We began with a minibinder of 63 residues and three helices, set against a DUF4397 domain-containing protein from Gemmatimonadota.

The starting design: MERLVERLFNLYMRLKYGTTNPEAFKEGLEEYKRLIKEMEEDGSFDENILKEFKKAFEKLKKR

The target: MTIRSMGFIAALALVGAACGTKEAAGPLEPTGPTGRVRFVNLITDPARLPLNAILESVPFGVNLGYGGTTPSSLPSPATANYSAILAGDRTLVLQKTADPTVTVATLTFTIVQDDDHSVYATGGTGGGAITGFMTTDPTPAPGAGQVAVRIVNMSPTGGALDFFVTAPNADLSTATPTASNVAYHGESQYVNIAAGTYQIRAVPAGTAPASRSASVVINFTPPATPTPFPAGGARTIVAGDAAAGGSPLRAFLLPDR

Predicted complex (target, then binder):
Amino acid sequence: MTIRSMGFIAALALVGAACGTKEAAGPLEPTGPTGRVRFVNLITDPARLPLNAILESVPFGVNLGYGGTTPSSLPSPATANYSAILAGDRTLVLQKTADPTVTVATLTFTIVQDDDHSVYATGGTGGGAITGFMTTDPTPAPGAGQVAVRIVNMSPTGGALDFFVTAPNADLSTATPTASNVAYHGESQYVNIAAGTYQIRAVPAGTAPASRSASVVINFTPPATPTPFPAGGARTIVAGDAAAGGSPLRAFLLPDR
Amino acid sequence: MERLVERLFNLYMRLKYGTTNPEAFKEGLEEYKRLIKEMEEDGSFDENILKEFKKAFEKLKKR
């Protein structure tokens, strides 16, 4: 799916300048090959947060705390929000909001024409190194009444995880993993599930079915209203550490579509 | 507010990478300047963010 900015015009009615009149200003259609991008802040070092994100020398996001995203998702229902940018090698500079002379990290990545991308910043616990990771977000259109769901593991300390996206309180010992063995900086394929409300649980990868219930390290049920997994939508479930690193692990729900 | 940052970022990218129709470009620069002024008048934004958008505006004018 391609998202395009409006062509010409918004505006203020000028008056109508006589012939050939256009509104004074409006969105421009990009003329070069573009892709789209969003940024997700998962840096587990509170001393270096919040941050401003500067993409290709222009402010892209401001005052991003742990789990903050830019562009921001709309509140209700949550909808995907990505920004267009020219395809090719791109640089994102993360600076402390309180002191922009402090560079927290510089991330480089390649934007592919017509693709959506998520750029994650992760790590940094205790002043440690910060690393970037990027996904391509193809967001396949699901079938009628369905939502596409993908898992991304951005937890530096949780190890590889098996994920279960189930009806609330479903028996994990008989459940089929939604995604298995998702390592740090790993992602699953998208899978289609019925639209609705789900409980998201994760256990260490390879946990025997009988032991799953006692081994849960992520347990998150998004609010039912507005529906977190709407028909026709796509969602990325992101695992992360606690804000200062380590346990308890947590999940974030990102709208891709 | 976050929405002003998003609007200015998106307009910058359209002006930098979009059509080179001179009239549309001129109108886009005027809108960019108006949004910077709106950001200044809002008063809730850090002056470093304003400085970065103004610096970007000057680069667009030289294009």

The binder's first and third helices lay against the target's strands and neighboring loops, around target Val58, Pro59 and Val62. The loop after the first helix ran alongside target residues Leu28 to Thr31. Every structure here was predicted, and every verdict on binding was computed from those structures rather than measured. Each mutant was made from the best design so far, the template, and compared with it.

The first mutant, F9V in the first helix, was predicted to bind far more weakly. Binder Phe9 had nestled among target Leu55, Val58, Phe60 and Ser83, whereas valine gave no reliable pose. It was probably too short to fill this largely hydrophobic patch.

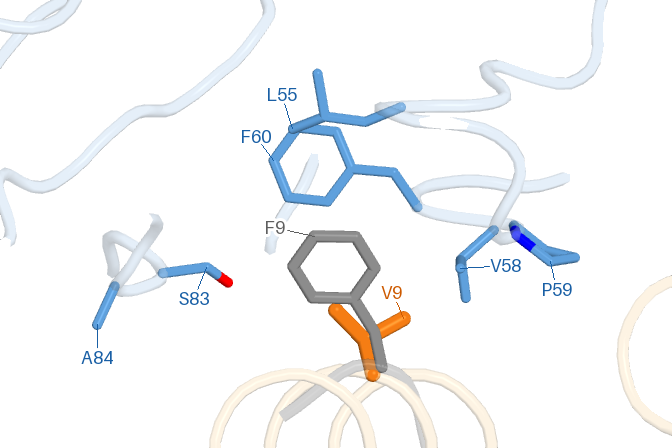
F9V laid onto the template's pose, with the old side chain gray, the new one orange and target residues, including Leu55, Val58 and Phe60, blue. Here and below, any dashes link polar atoms that lie close in one sampled model; some don't hold up in repeat predictions, and the text doesn't count them.

E2Y, near the start of that helix, came out level in the prediction and was not kept. Binder Glu2 had only grazed target Ser72, and although the pose shifted, the tyrosine found no lasting partner.

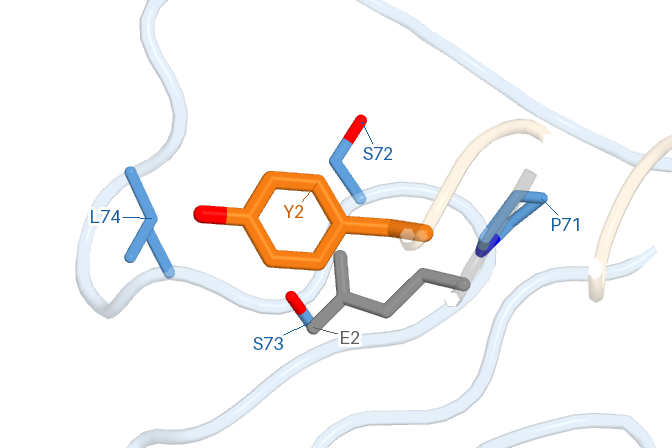
E2Y with target Pro71, Ser72 and Leu74.

With F9Y, predicted binding was about the same, so Phe9 stayed. In a shifted pose, tyrosine kept the ring's contacts and added a hydrogen bond to the backbone of target Ala84. That bond may only have repaid the cost of taking a hydroxyl out of water.

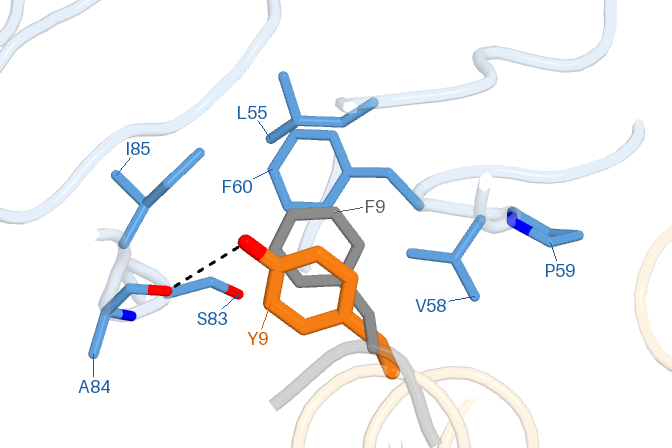
F9Y among target Leu55, Val58, Phe60 and Ala84.

Combining E6R, N10L, E52R and F53M brought a large predicted loss. In the template, binder Glu6 and Asn10 had hydrogen-bonded to target Ser72 and Ser83, respectively, while binder Glu52 and Phe53 leaned on target Pro59. The mutant could not be placed with confidence, and no single change could be blamed.

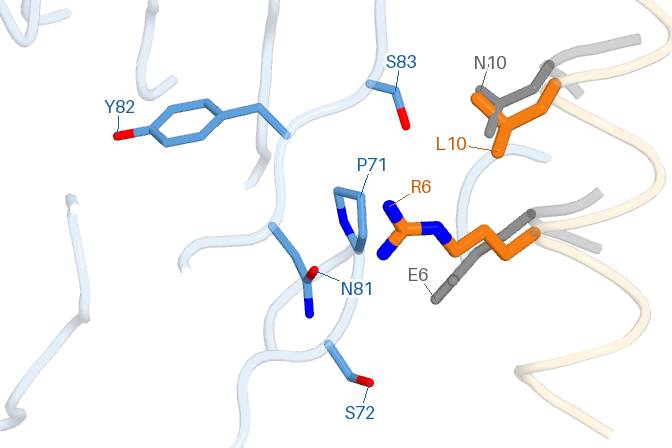
E6R and N10L with target Pro71, Ser72 and Ser83.

I49F, in the third helix, was expected to hurt. Like isoleucine, phenylalanine touched target Asn52, Pro59 and Val62. Elsewhere, binder Val5 reached target Gly61, and binder Phe53 lost target Val58. The bulkier ring may have unsettled its neighbors' fit.

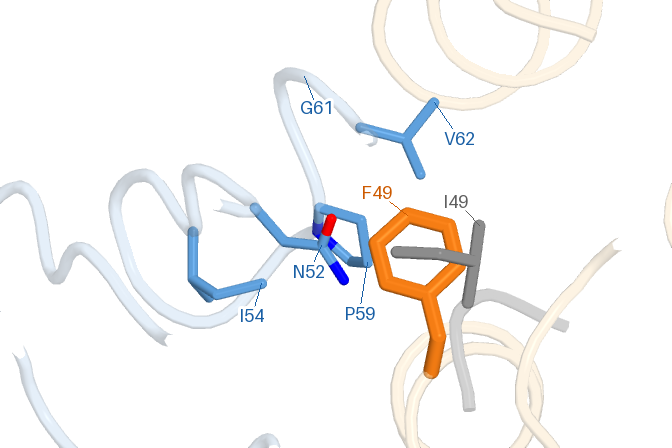
I49F beside target Asn52, Pro59 and Val62.

A mutant carrying F9M, Y12W, M13R and E27Q came out far behind in the prediction, with no trustworthy pose. It replaced the binder's Phe9 ring, along with Tyr12, Met13 and Glu27, which had met target Val58, Ile85 and Ala25, respectively. Losing that ring or bringing a charge to a hydrophobic surface could have been costly, but the effects were not separated.

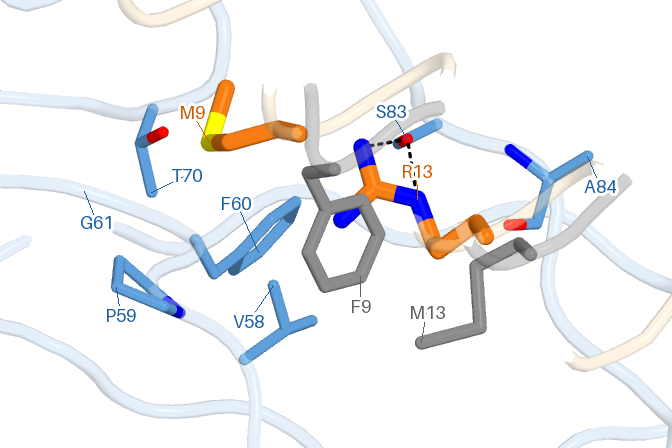
F9M and M13R with target Val58, Phe60 and Ser83.

Y12Q, in the first helix, was predicted to bind worse. Glutamine still reached target Val58, but the pose moved, parting binder Ile49 from target Pro59 and binder Phe53 from target Val58. Binder Met13 gained Val58, and binder Lys16 and Tyr17 formed hydrogen bonds with target Glu56, apparently without making up the difference.

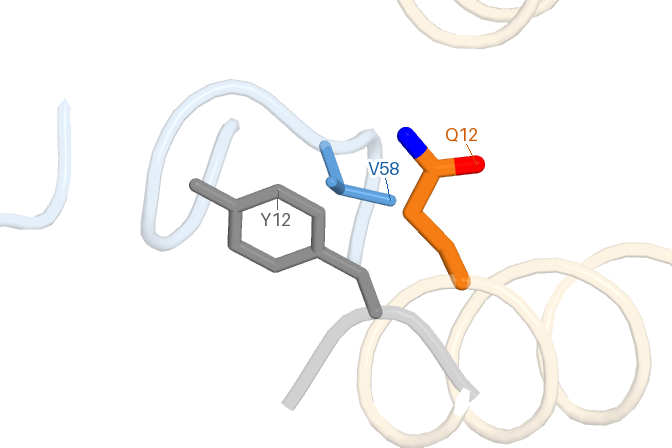
Y12Q next to target Val58.

Y12L was also a predicted loss. Leucine kept the contact with target Val58, and again the pose shifted, with binder Met13 arriving at that valine and Phe53 leaving it. Since polar and hydrophobic replacements both fell short, tyrosine's size or flat shape seemed to matter.

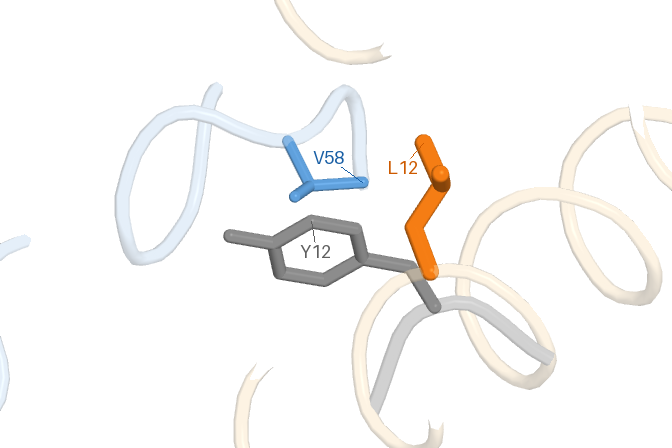
Y12L next to target Val58.

A56L, in the third helix, was predicted to bind more tightly and became the template. Alanine had made no stable contact, whereas leucine extended to target Val58, plausibly burying more of that hydrophobic side chain. Binder Val5, Met13 and Ala24 also picked up target Pro59, Val58 and Leu28, respectively. Binder Ile49 let go of target Asn52, and binder Phe53 of target Val58, so losing the latter contact did not always mean a setback.

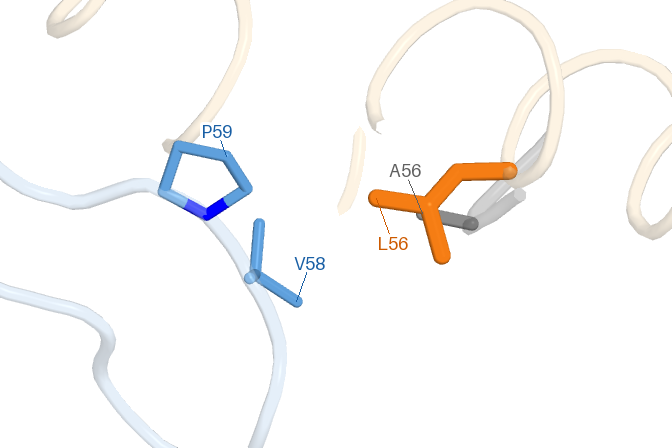
A56L with target Val58 and Pro59.

Y17N, in the loop after the first helix, came out ahead in the prediction and was carried forward. Asparagine kept tyrosine's backbone hydrogen bonding with target Thr31 and its contact with target Leu86. The ring was evidently dispensable there, but the unchanged contacts did not explain the gain.

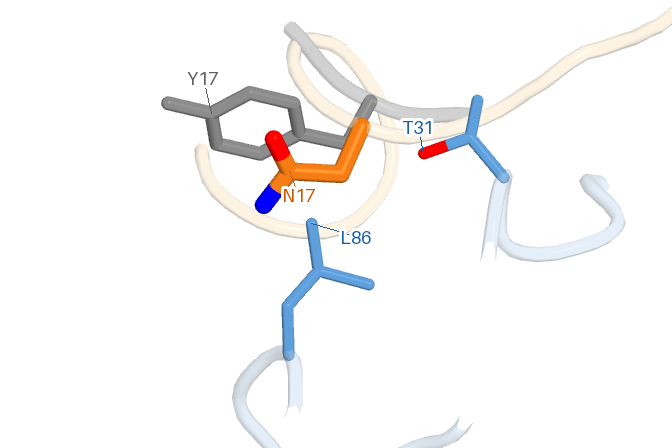
Y17N with target Thr31 and Leu86.

Together, E2N, R3Y, E6N and G18S gave a predicted gain, and all entered the template. Where binder Glu2 had lacked a steady partner, Asn2 rested on target Gly61 and hydrogen-bonded to the backbone of target Val62. Binder Glu6 had by then been bonding to target Asn81. Asn6 instead bonded to target Thr70 and the backbones of target Phe60 and Ser72, while staying against Pro71.

Binder Tyr3 merely brushed target Ser72, as Arg3 had brushed target Leu74. Binder Ser18 settled against target Leu28, where glycine had only skimmed the nearby loop. Binder Met1 also gained target Val62, and binder Thr19 added a hydrogen bond to the backbone of target Glu29. Asparagine both donates and accepts hydrogen bonds, which may have suited the exposed backbone, but the credit belonged to the whole set.

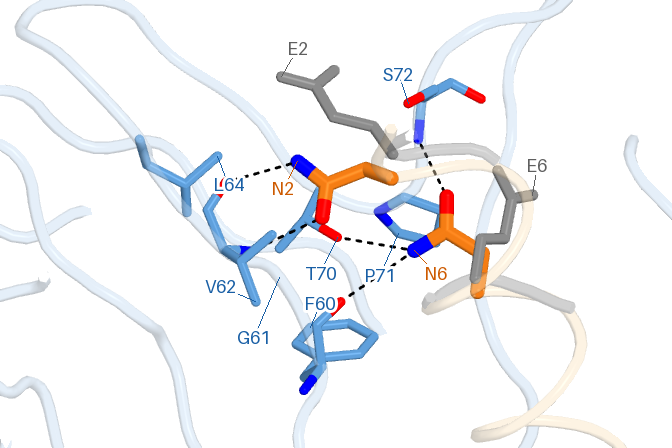
E6N and E2N with target Phe60, Gly61, Val62, Thr70 and Ser72.

E27Q alone, in the second helix, made no real difference to predicted binding and was left out. Binder Glu27 no longer had a persistent contact, and glutamine scarcely reached target Ala25. Binder Arg14 gained firmer contact with target Leu28, without apparent benefit.

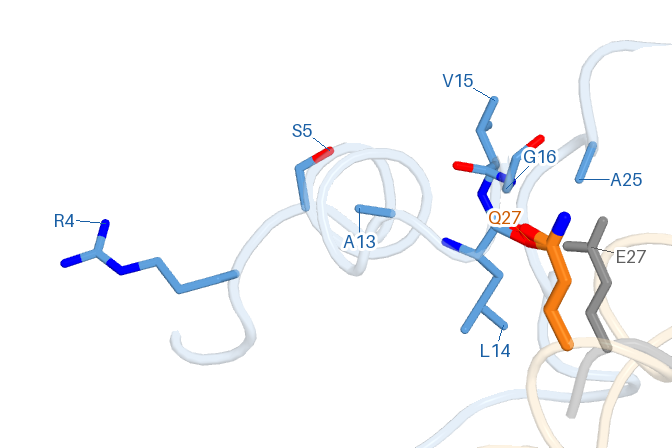
E27Q with target residues including Ala25.

R14K, in the first helix, tied with the template in the prediction and did not replace it. Lysine lay against target Leu28, which arginine had only grazed, while binder Met1 lost target Val62.

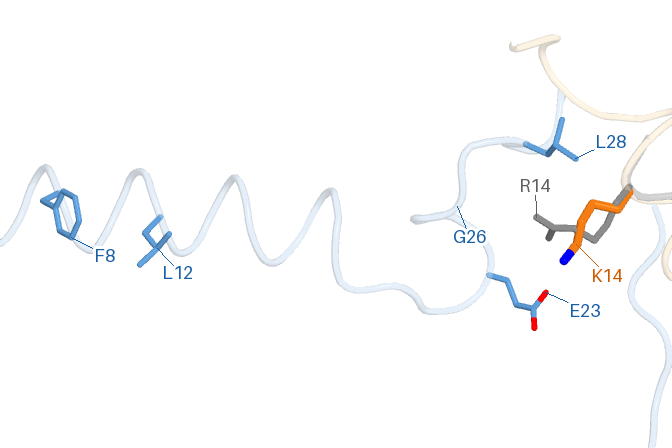
R14K with target Glu23, Gly26 and Leu28.

R14L was likewise expected neither to help nor to hurt, so Arg14 remained. Leucine also sat against target Leu28, and binder Tyr3 gained target Leu74. Position 14 seemed to tolerate charged and hydrophobic side chains alike.

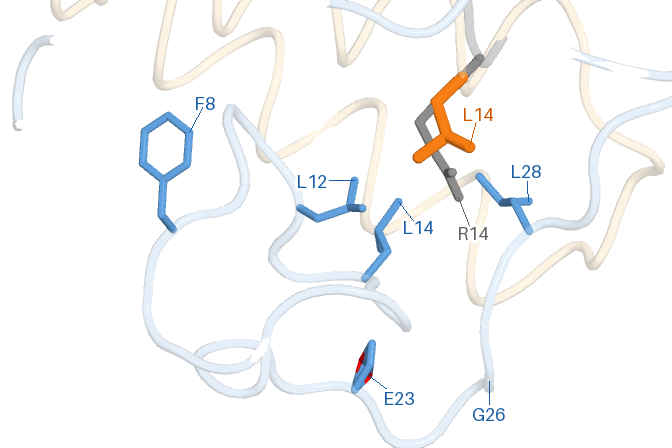
R14L with target Glu23, Gly26 and Leu28.

The combination of V5M, N6Y, F9H and N17K was predicted to bind far worse, and it adopted a different pose. Binder Met5 kept target Phe60 but traded Pro59 and Val62 for Pro71. Binder Tyr6 lost asparagine's hydrogen bonds and lay against target Pro30 and Ala84. Binder His9 retained only target Val58, and binder Lys17 had no hold on target Thr31 or Leu86. With so much altered at once, the cause could not be singled out.

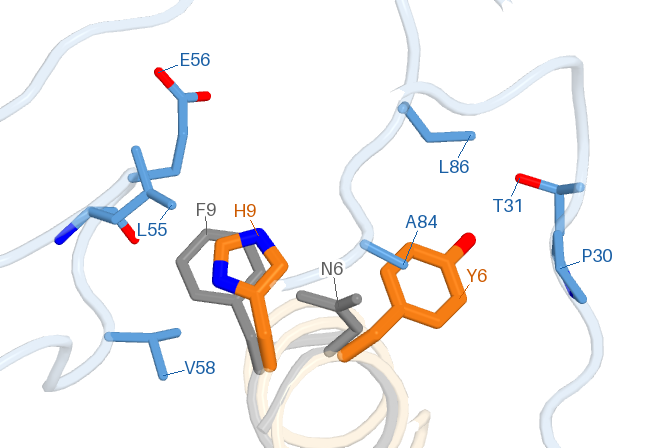
N6Y and F9H, with the old binder laid onto the new pose, near target Pro30, Val58 and Ala84.

The best design therefore carried E2N, R3Y, E6N, Y17N, G18S and A56L. It was predicted to bind far better than the start, with a confidently modelled interface.

Its sequence: MNYLVNRLFNLYMRLKNSTTNPEAFKEGLEEYKRLIKEMEEDGSFDENILKEFKKLFEKLKKR

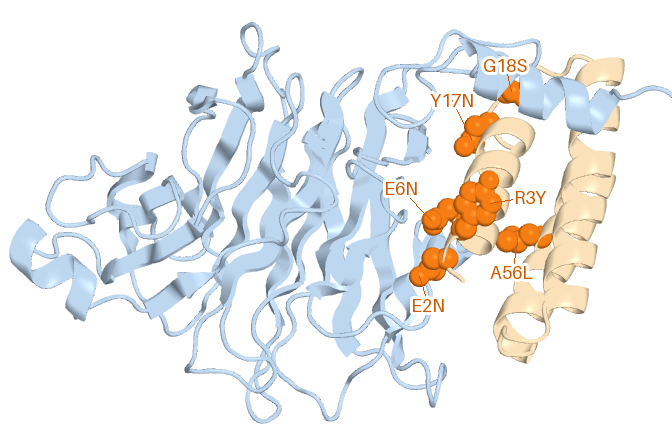
The final complex, with the target pale blue, the binder pale orange and side chains that differ from the start as orange spheres.

For this target, the predictions favored a hydrophobic center: phenylalanine or tyrosine at binder position 9, against target Leu55, Val58 and Phe60, with binder Tyr12 and Leu56 also covering Val58 and binder Ile49 on target Pro59 and Val62. Around it they favored small polar residues. These included Asn17, in a binder loop that paired backbone to backbone with target Glu29 and Thr31, and, as part of a group of changes, binder Asn2 and Asn6 bonding to the target's backbone.

The single changes tried at binder positions 14 and 27 mattered little. The predictions argued against shrinking Phe9 to valine, trading Tyr12 for glutamine or leucine, enlarging Ile49 to phenylalanine, and replacing a central aromatic residue together with several other interface residues.